The target is a cytoplasmic protein from Spirochaetia.

Target sequence: MNYSDATIKEAHRATFANERRILASDSCTCFYCGHTFNPQTEKKLYWIEERPPRDKTLRCPMCGIDCLLGSASGFPIHDPEFLLKCTEAWFNGISRISDGKPIERVSWVALLLEDS

Starting minibinder sequence: GKERLKDYGRSLLEKLAKEEDESTARFGLRSVSLLKMLEDILKDPDMSDEEAREKIRNIIQAQLANKDFSKEFNKLLTPEEKEEVFKVEVITQ

Folding the sequences together gives this model.
Amino acid sequence: MNYSDATIKEAHRATFANERRILASDSCTCFYCGHTFNPQTEKKLYWIEERPPRDKTLRCPMCGIDCLLGSASGFPIHDPEFLLKCTEAWFNGISRISDGKPIERVSWVALLLEDS
Amino acid sequence: GKERLKDYGRSLLEKLAKEEDESTARFGLRSVSLLKMLEDILKDPDMSDEEAREKIRNIIQAQLANKDFSKEFNKLLTPEEKEEVFKVEVITQ
Repeated sequence: MNYSDATIKEAHRATFANERRILASDSCTCFYCGHTFNPQTEKKLYWIEERPPRDKTLRCPMCGIDCLLGSASGFPIHDPEFLLKCTEAWFNGISRISDGKPIERVSWVALLLEDS
Repeated sequence: GKERLKDYGRSLLEKLAKEEDESTARFGLRSVSLLKMLEDILKDPDMSDEEAREKIRNIIQAQLANKDFSKEFNKLLTPEEKEEVFKVEVITQ
């Protein structure tokens, strides 16, 4: 499918203050790392407080970035082409798409795990 | 060596906690949920060290890609650490 720049921009705005849409969804996709999960069954949800009266914004439970869209958003969150177009537009092509590959070589962060 | 690197990692967590206490700063408000994620990973008894390390790497790398957040977060990294993170992303292409 062809997705217009306007549609991609509208989708990006929909990732902010998405609390109600996320809570109405049975599936969410992260448009940075490709992680897909069910917000109704996810163990813990990490919300960003927005300036009142805005709804909260959800962080991806896998990578922590705030670029989620839910199945109730009205966007085709399961279409790989849509994921690719959004990722290219929002992150200038810097992303991880649909893999289980570990991120390597973030050495200073790894030091937090060696405190034993 | 490794003890010095562990102390550096702990210092970074303390910096994030201090920024959480700044009630008027946009950076502080947005970092509260991030700090909670990192604390939960570090305290999770059921997560292996490898799983925890991988998840923290994902989280840090994603923050560096987030332009609204990355300026303040990048102040916590040395030039060498920034280079290492970006090289990892380039290599995976």

Nothing here was measured: the structures and all effects on binding are computed predictions.

## Step 1: Leu34Ser and Asp49Trp

The binder edits Leu34Ser and Asp49Trp were together predicted to be harmful, so the starting design remained the baseline. Leu34, in helix 2, had only grazed the target's Arg59, and Asp49, in helix 3, had no stable partner on the target. The variant could not be placed reliably, leaving no new contacts to inspect. Serine is a poorer helix former than leucine and may have weakened helix 2, but either edit could have been responsible.

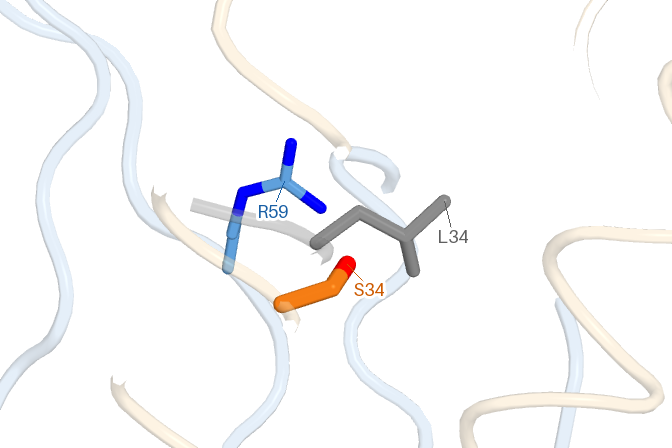
Leu34Ser beside the target's Arg59, with the old side chain in gray, the new one in orange and the target residue in blue. Dashes in these pictures mark polar contacts in a single prediction; the text counts only contacts that most of the models share.

## Step 2: Lys6Met and Ala62Thr

Lys6Met with Ala62Thr was predicted to be neutral, and neither was kept. Position 6, in helix 1, engaged the target in neither form. In helix 3, Ala62 had rested against the target's Tyr32, Cys63 and Ile65, whereas the bulkier threonine retained only Tyr32 and Ile65. The binder shifted, giving up packing on target Val109 and Leu113 and bringing its Arg26 near the like-charged target Arg54, all without an evident net cost.

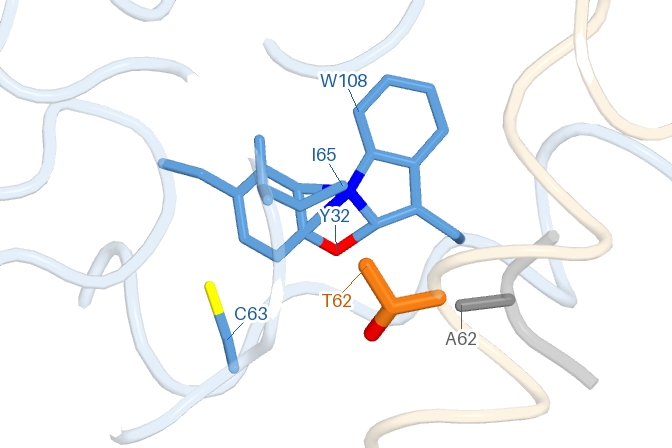
Ala62Thr with target Tyr32, Cys63, Ile65 and Trp108, the old binder superimposed on the new pose.

## Step 3: Lys67Ala and Leu77Pro

The calculation was indifferent to Lys67Ala plus Leu77Pro, and the baseline stood. Alanine removed a glancing contact between Lys67, in helix 4, and the target's Asn92. Position 77 had no lasting target contact before or after, and its loop setting may explain why a helix-breaking proline was tolerated. The binder's Ile60 and Phe73 also left the target's Trp108 as the pose moved, suggesting that this packing contributed little.

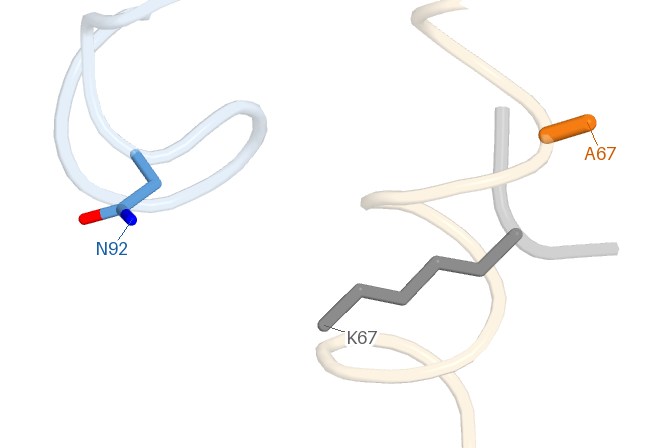
Lys67Ala shown with the target's Asn92.

## Step 4: Glu19Ser

Glu19Ser was expected to enhance affinity greatly, and the variant became the baseline. The glutamate, in the loop before helix 2, had made no consistent target contact, while serine formed a hydrogen bond through its backbone to the target's Arg51.

The binder also settled differently. Its Arg26 and Leu29 packed against target Glu50, and Arg26 gained a salt bridge to target Asp66. In exchange, binder Arg30 lost its bridge to Glu50, and packing on target Val109 and Leu113 disappeared. Since the new bond used the backbone, the serine hydroxyl was not the obvious cause. More plausibly, a small, uncharged residue let this end of the binder approach an acidic stretch of the target.

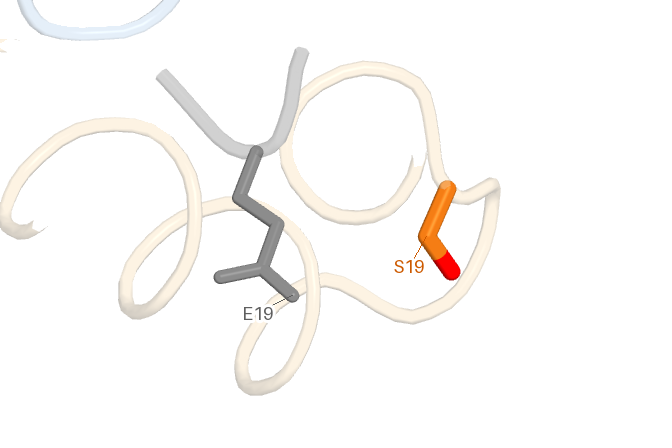
Glu19Ser with the old binder superimposed on the new pose and no target residue near enough to draw.

## Step 5: Ala25Thr and Leu34Val

Combining Ala25Thr and Leu34Val in helix 2 was strongly disfavored by the calculation, and the pair was dropped. Position 25 lost its slight touch on target Arg51. Leu34 by now packed against target Arg59, which the shorter valine scarcely reached. The pose changed, and binder Arg26 parted from target Glu50 and Asp66, a loss accompanied by smaller rearrangements that included Arg30 bridging to Glu50 again. Threonine and valine both branch at the beta carbon, which is awkward in a helix, so either may have disturbed the fit.

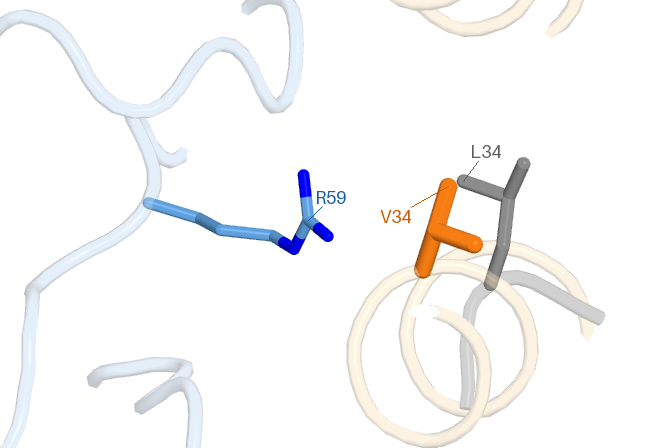
Leu34Val and target Arg59, with the old binder overlaid on the new pose.

## Step 6: Arg53Lys

Arg53Lys was predicted to be harmless but offered no gain, so it was not carried forward. The edit preserved the positive charge at a helix 3 position where neither residue held on to the target. A salt bridge appeared elsewhere, between binder Asp46 and target Lys43. Such bridges often add little when water competes for both charges.

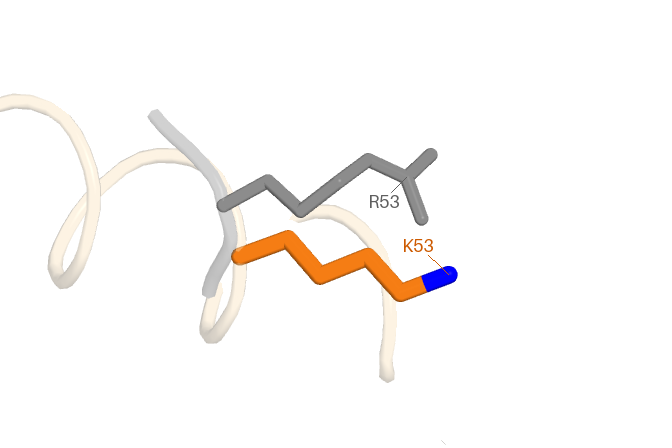
Arg53Lys, with no target residue within drawing distance.

## Step 7: Gln63Leu

A large reduction in affinity was expected from Gln63Leu, and the baseline was retained. From helix 3, Gln63 had hydrogen-bonded to the target's Arg59 and to the backbone of its Cys63 and Gly64. Leucine, which has no polar side-chain atoms, instead leaned on target Ile65. The binder shifted, and its Arg26, Leu34 and Lys67 each lost packing. The glutamine amide probably helped locate the binder on this target loop, a job that hydrophobic contact could not take over.

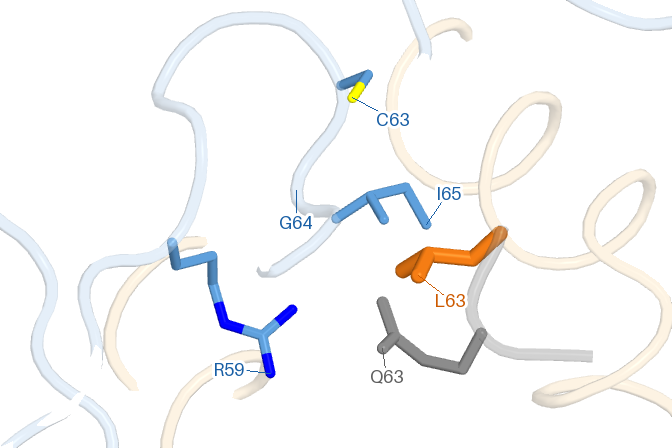
Gln63Leu among target Arg59, Cys63, Gly64 and Ile65.

## Step 8: Ser33Gln and Leu34His

Ser33Gln and Leu34His together were predicted to be highly deleterious and were discarded. Ser33 had fitted against the target's Ile48 while hydrogen-bonding to the Trp47 backbone and to Arg59, the same arginine that binder Leu34 lay against. No dependable pose emerged for the variant. A longer residue at 33 may have crowded this close approach of helix 2, or histidine may have substituted poorly for leucine's nonpolar surface.

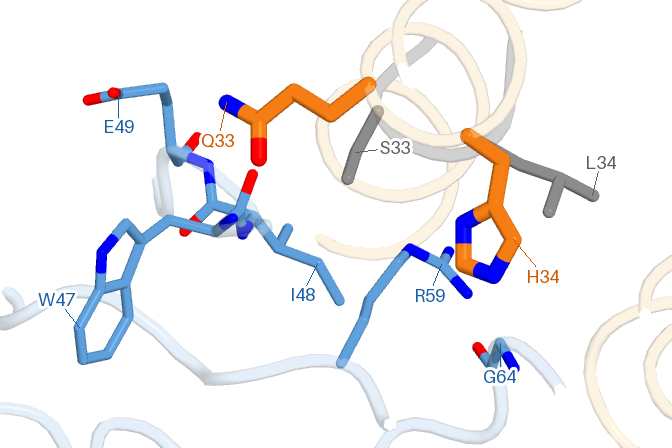
Ser33Gln and Leu34His laid onto the earlier pose, with target Trp47, Ile48, Glu49, Arg59 and Gly64.

## Step 9: Ile59Trp

The calculation heavily disfavored Ile59Trp, leaving the baseline unchanged. Locally, the tryptophan in helix 3 kept isoleucine's packing on target Cys63 and added a hydrogen bond to the backbone of target Met62. But the binder moved: its Arg26 lost packing on target Glu50 and the bridge to Asp66, and its Ser33 lost the bond to target Trp47. Making room for the large ring apparently cost more along helix 2 than the new bond returned.

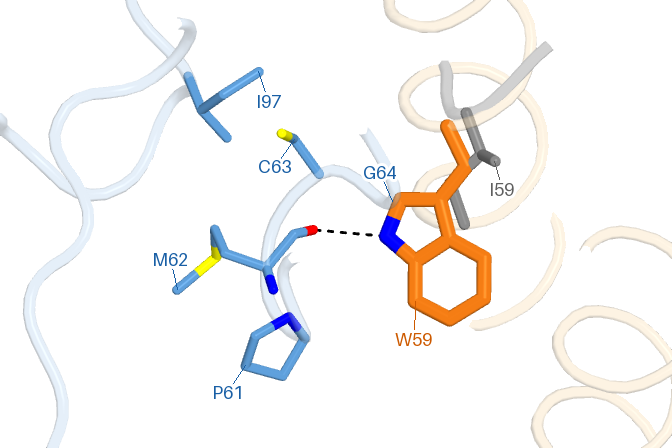
Ile59Trp near target Pro61, Met62, Cys63, Gly64 and Ile97.

## Step 10: Thr24Val and Leu29Glu

Thr24Val with Leu29Glu, both in helix 2, was expected to reduce affinity and was not adopted. Position 24 stayed out of the interface. Leu29 had lain against the target's Glu50 and Arg51, whereas glutamate met target Glu49 instead. As the pose shifted, binder Arg26 came away from target Phe16 and Glu50. Repulsion from the neighboring target glutamates is a reasonable explanation, although Leu29Glu was not tested alone.

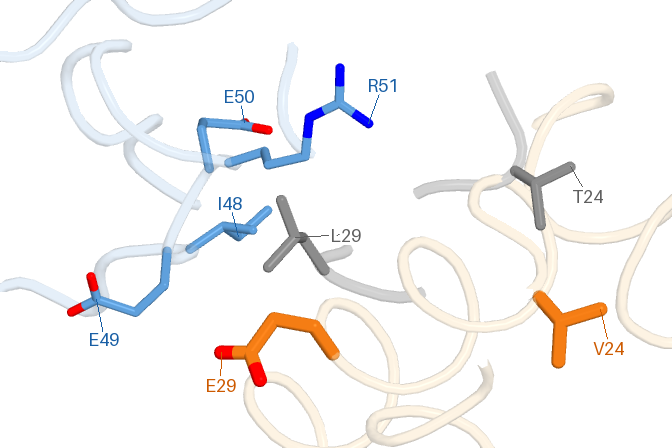
Leu29Glu and Thr24Val with target Ile48, Glu49, Glu50 and Arg51.

## Step 11: Ile59Ala and Asn66Ala

Ile59Ala and Asn66Ala were jointly predicted to be beneficial, and both joined Glu19Ser in the baseline. Each edited residue actually touched the target less. Ala59 only brushed target Cys63, and Ala66, in the loop after helix 3, kept target Phe91 but released Ile65.

The gains came nearby. Binder Ala65 formed a backbone-to-backbone hydrogen bond with target Asn92, binder Ala62 moved its packing from Ile65 to Cys63, and binder Gln63 exchanged its bond to Cys63 for packing on Ile65. Smaller side chains may have let this segment seat more snugly. That reading agrees with the result for Ile59Trp, but the credit belongs to the pair.

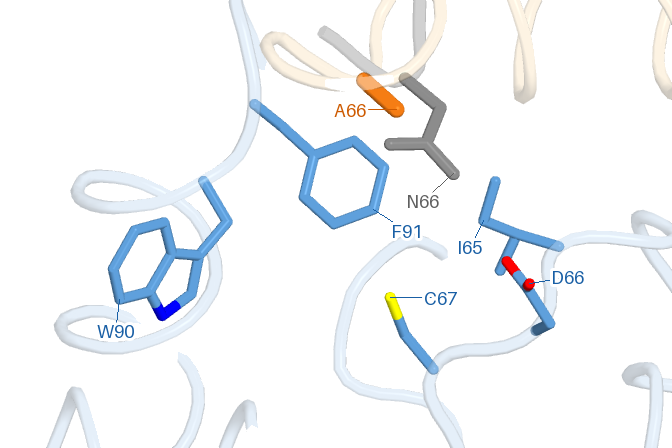
Asn66Ala with target Ile65, Asp66, Cys67, Trp90 and Phe91.

## Step 12: Met37Ile and Asp40Arg

Met37Ile plus Asp40Arg was predicted to be very harmful, and both were set aside. In helix 2, Met37 had nestled among the target's Tyr46, Arg59, Pro61 and Gly64. Asp40 had formed a salt bridge with target Lys44, and had both packed against and hydrogen-bonded to Tyr46. Neither replacement maintained a target contact, and the binder shifted. Branched isoleucine probably lacked methionine's flexible reach, while arginine put a positive charge where the target offered a lysine.

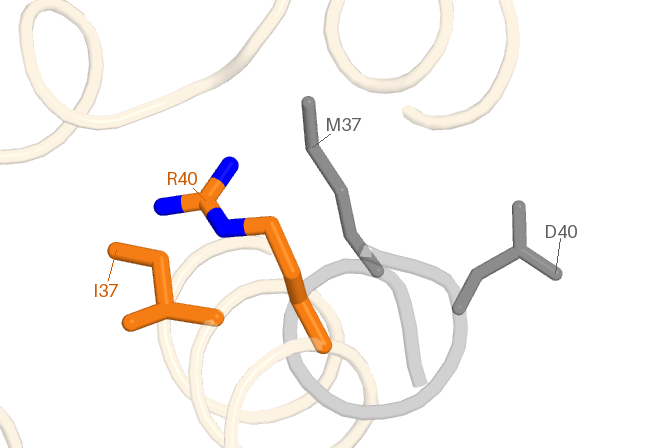
Met37Ile and Asp40Arg, with the old binder overlaid on the new pose and no target residue close enough to show.

## Step 13: Arg30Lys and Asn58Trp

The pairing of Arg30Lys and Asn58Trp was disfavored by the calculation, so the baseline held. In helix 2, Lys30 preserved arginine's backbone bond to target Arg59 and its bridge to target Asp66, but packed on Asp66 in place of Ile48. In helix 3, Asn58 had merely skimmed target Cys63 and Ile97. Tryptophan covered these along with Cys33, Met62, Ser95 and Pro102, and hydrogen-bonded to Ser95. Meanwhile, binder Gln63 lost its bond to target Gly64. The losses may have outweighed the broad new patch, but the contacts alone did not settle why.

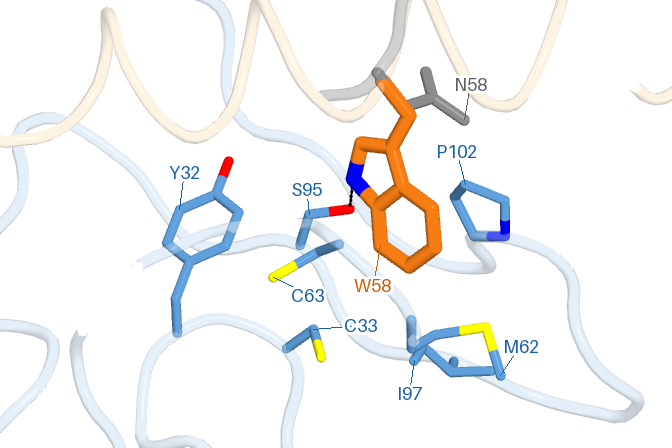
Asn58Trp among target Tyr32, Cys33, Met62, Cys63, Ser95, Ile97 and Pro102.

## Step 14: Glu22Asp

Glu22Asp was expected to leave affinity about the same and was not retained. Glu22, in helix 2, had formed a salt bridge with target Arg54, and the shorter aspartate paired with both Arg54 and Arg51. Binder Ser33 and Gln63, however, lost their bonds to the target backbone at Trp47 and Gly64, respectively. Either acid seemed to suit this basic patch, with the extra bridge perhaps offset by those losses.

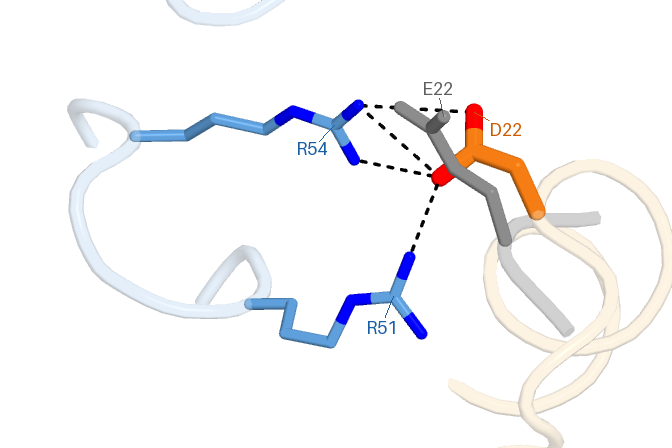
Glu22Asp beside target Arg51 and Arg54.

## Step 15: Arg26Val and Leu29Asn

Taken together, Arg26Val and Leu29Asn were predicted to be neutral, and the baseline stayed. Valine gave up all of Arg26's contacts with target Phe16, Glu50 and Asp66. Asparagine replaced leucine's packing on Glu50 with a hydrogen bond to the backbone of target Glu49. In the shifted pose, binder Arg30 picked up Phe16 and Glu50, which may have compensated, although Ser33, Leu34 and Gln63 also shed contacts. Arg26 was thus dispensable in this setting, a warning against blaming the earlier setbacks on its lost contacts alone.

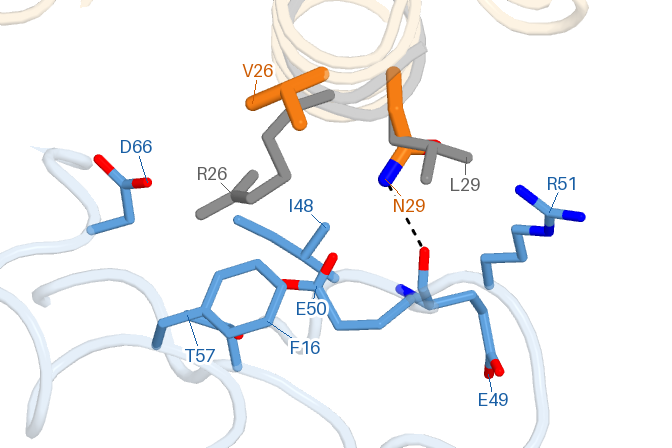
Leu29Asn and Arg26Val with target Phe16, Ile48, Glu49, Glu50, Arg51, Thr57 and Asp66.

## Step 16: Arg53Lys

Applied to the newer baseline, Arg53Lys was again predicted to be neutral and was left out. Neither side chain made a persistent target contact, consistent with a position outside the working interface.

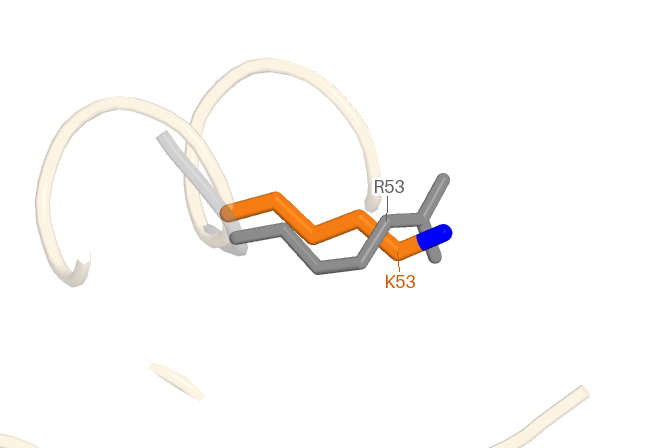
Arg53Lys, with no target residue near enough to appear.

## What the target wants from a binder

The best design came from step 11 and carried Glu19Ser, Ile59Ala and Asn66Ala. It was strongly favored over the start by the calculation, and its interface was predicted with confidence.

Final sequence: GKERLKDYGRSLLEKLAKSEDESTARFGLRSVSLLKMLEDILKDPDMSDEEAREKIRNAIQAQLAAKDFSKEFNKLLTPEEKEEVFKVEVITQ

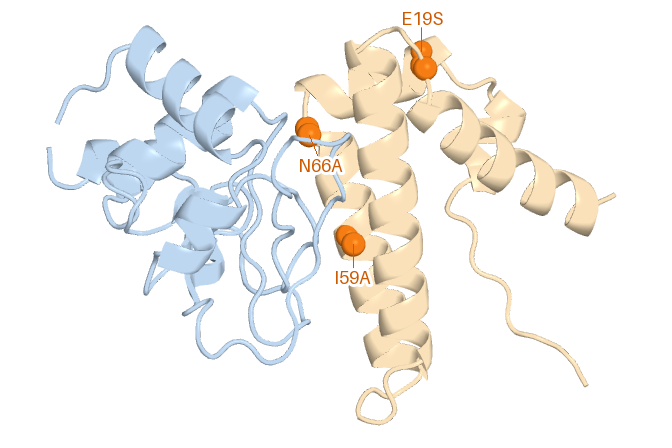
The final complex, with the target in pale blue, the binder in pale orange and side chains that differ from the start as orange spheres.

The predictions favored a binder that laid helix 2 along the target's loops. Small, polar Ser33 and nonpolar Leu34 and Met37 gathered around target Arg59, acidic Asp40 faced target Lys44 and Tyr46, and basic Arg30 met target Asp66. These positions were edited only in pairs, so their individual weights remained uncertain. Serine at binder position 19 gave the clearest predicted gain, and either acid served at 22 opposite target Arg54.

Around helix 3, the predictions favored the hydrogen-bonding amide of Gln63, flanked by small residues at 59 and 66. Beyond these, binder Ala65 bonded to the backbone of target Asn92, and binder Lys67 lay along target Glu88 to Asn92, although it was never edited in that arrangement.

The changes to avoid, by these predictions, were great bulk at binder position 59 and a nonpolar replacement at 63. Paired edits also argued against an acid at 29, a positive charge at 40, and disturbing Ser33, Leu34 or Met37. Above all, extra contacts at an edited residue were a poor guide unless the rest of the interface stayed well seated.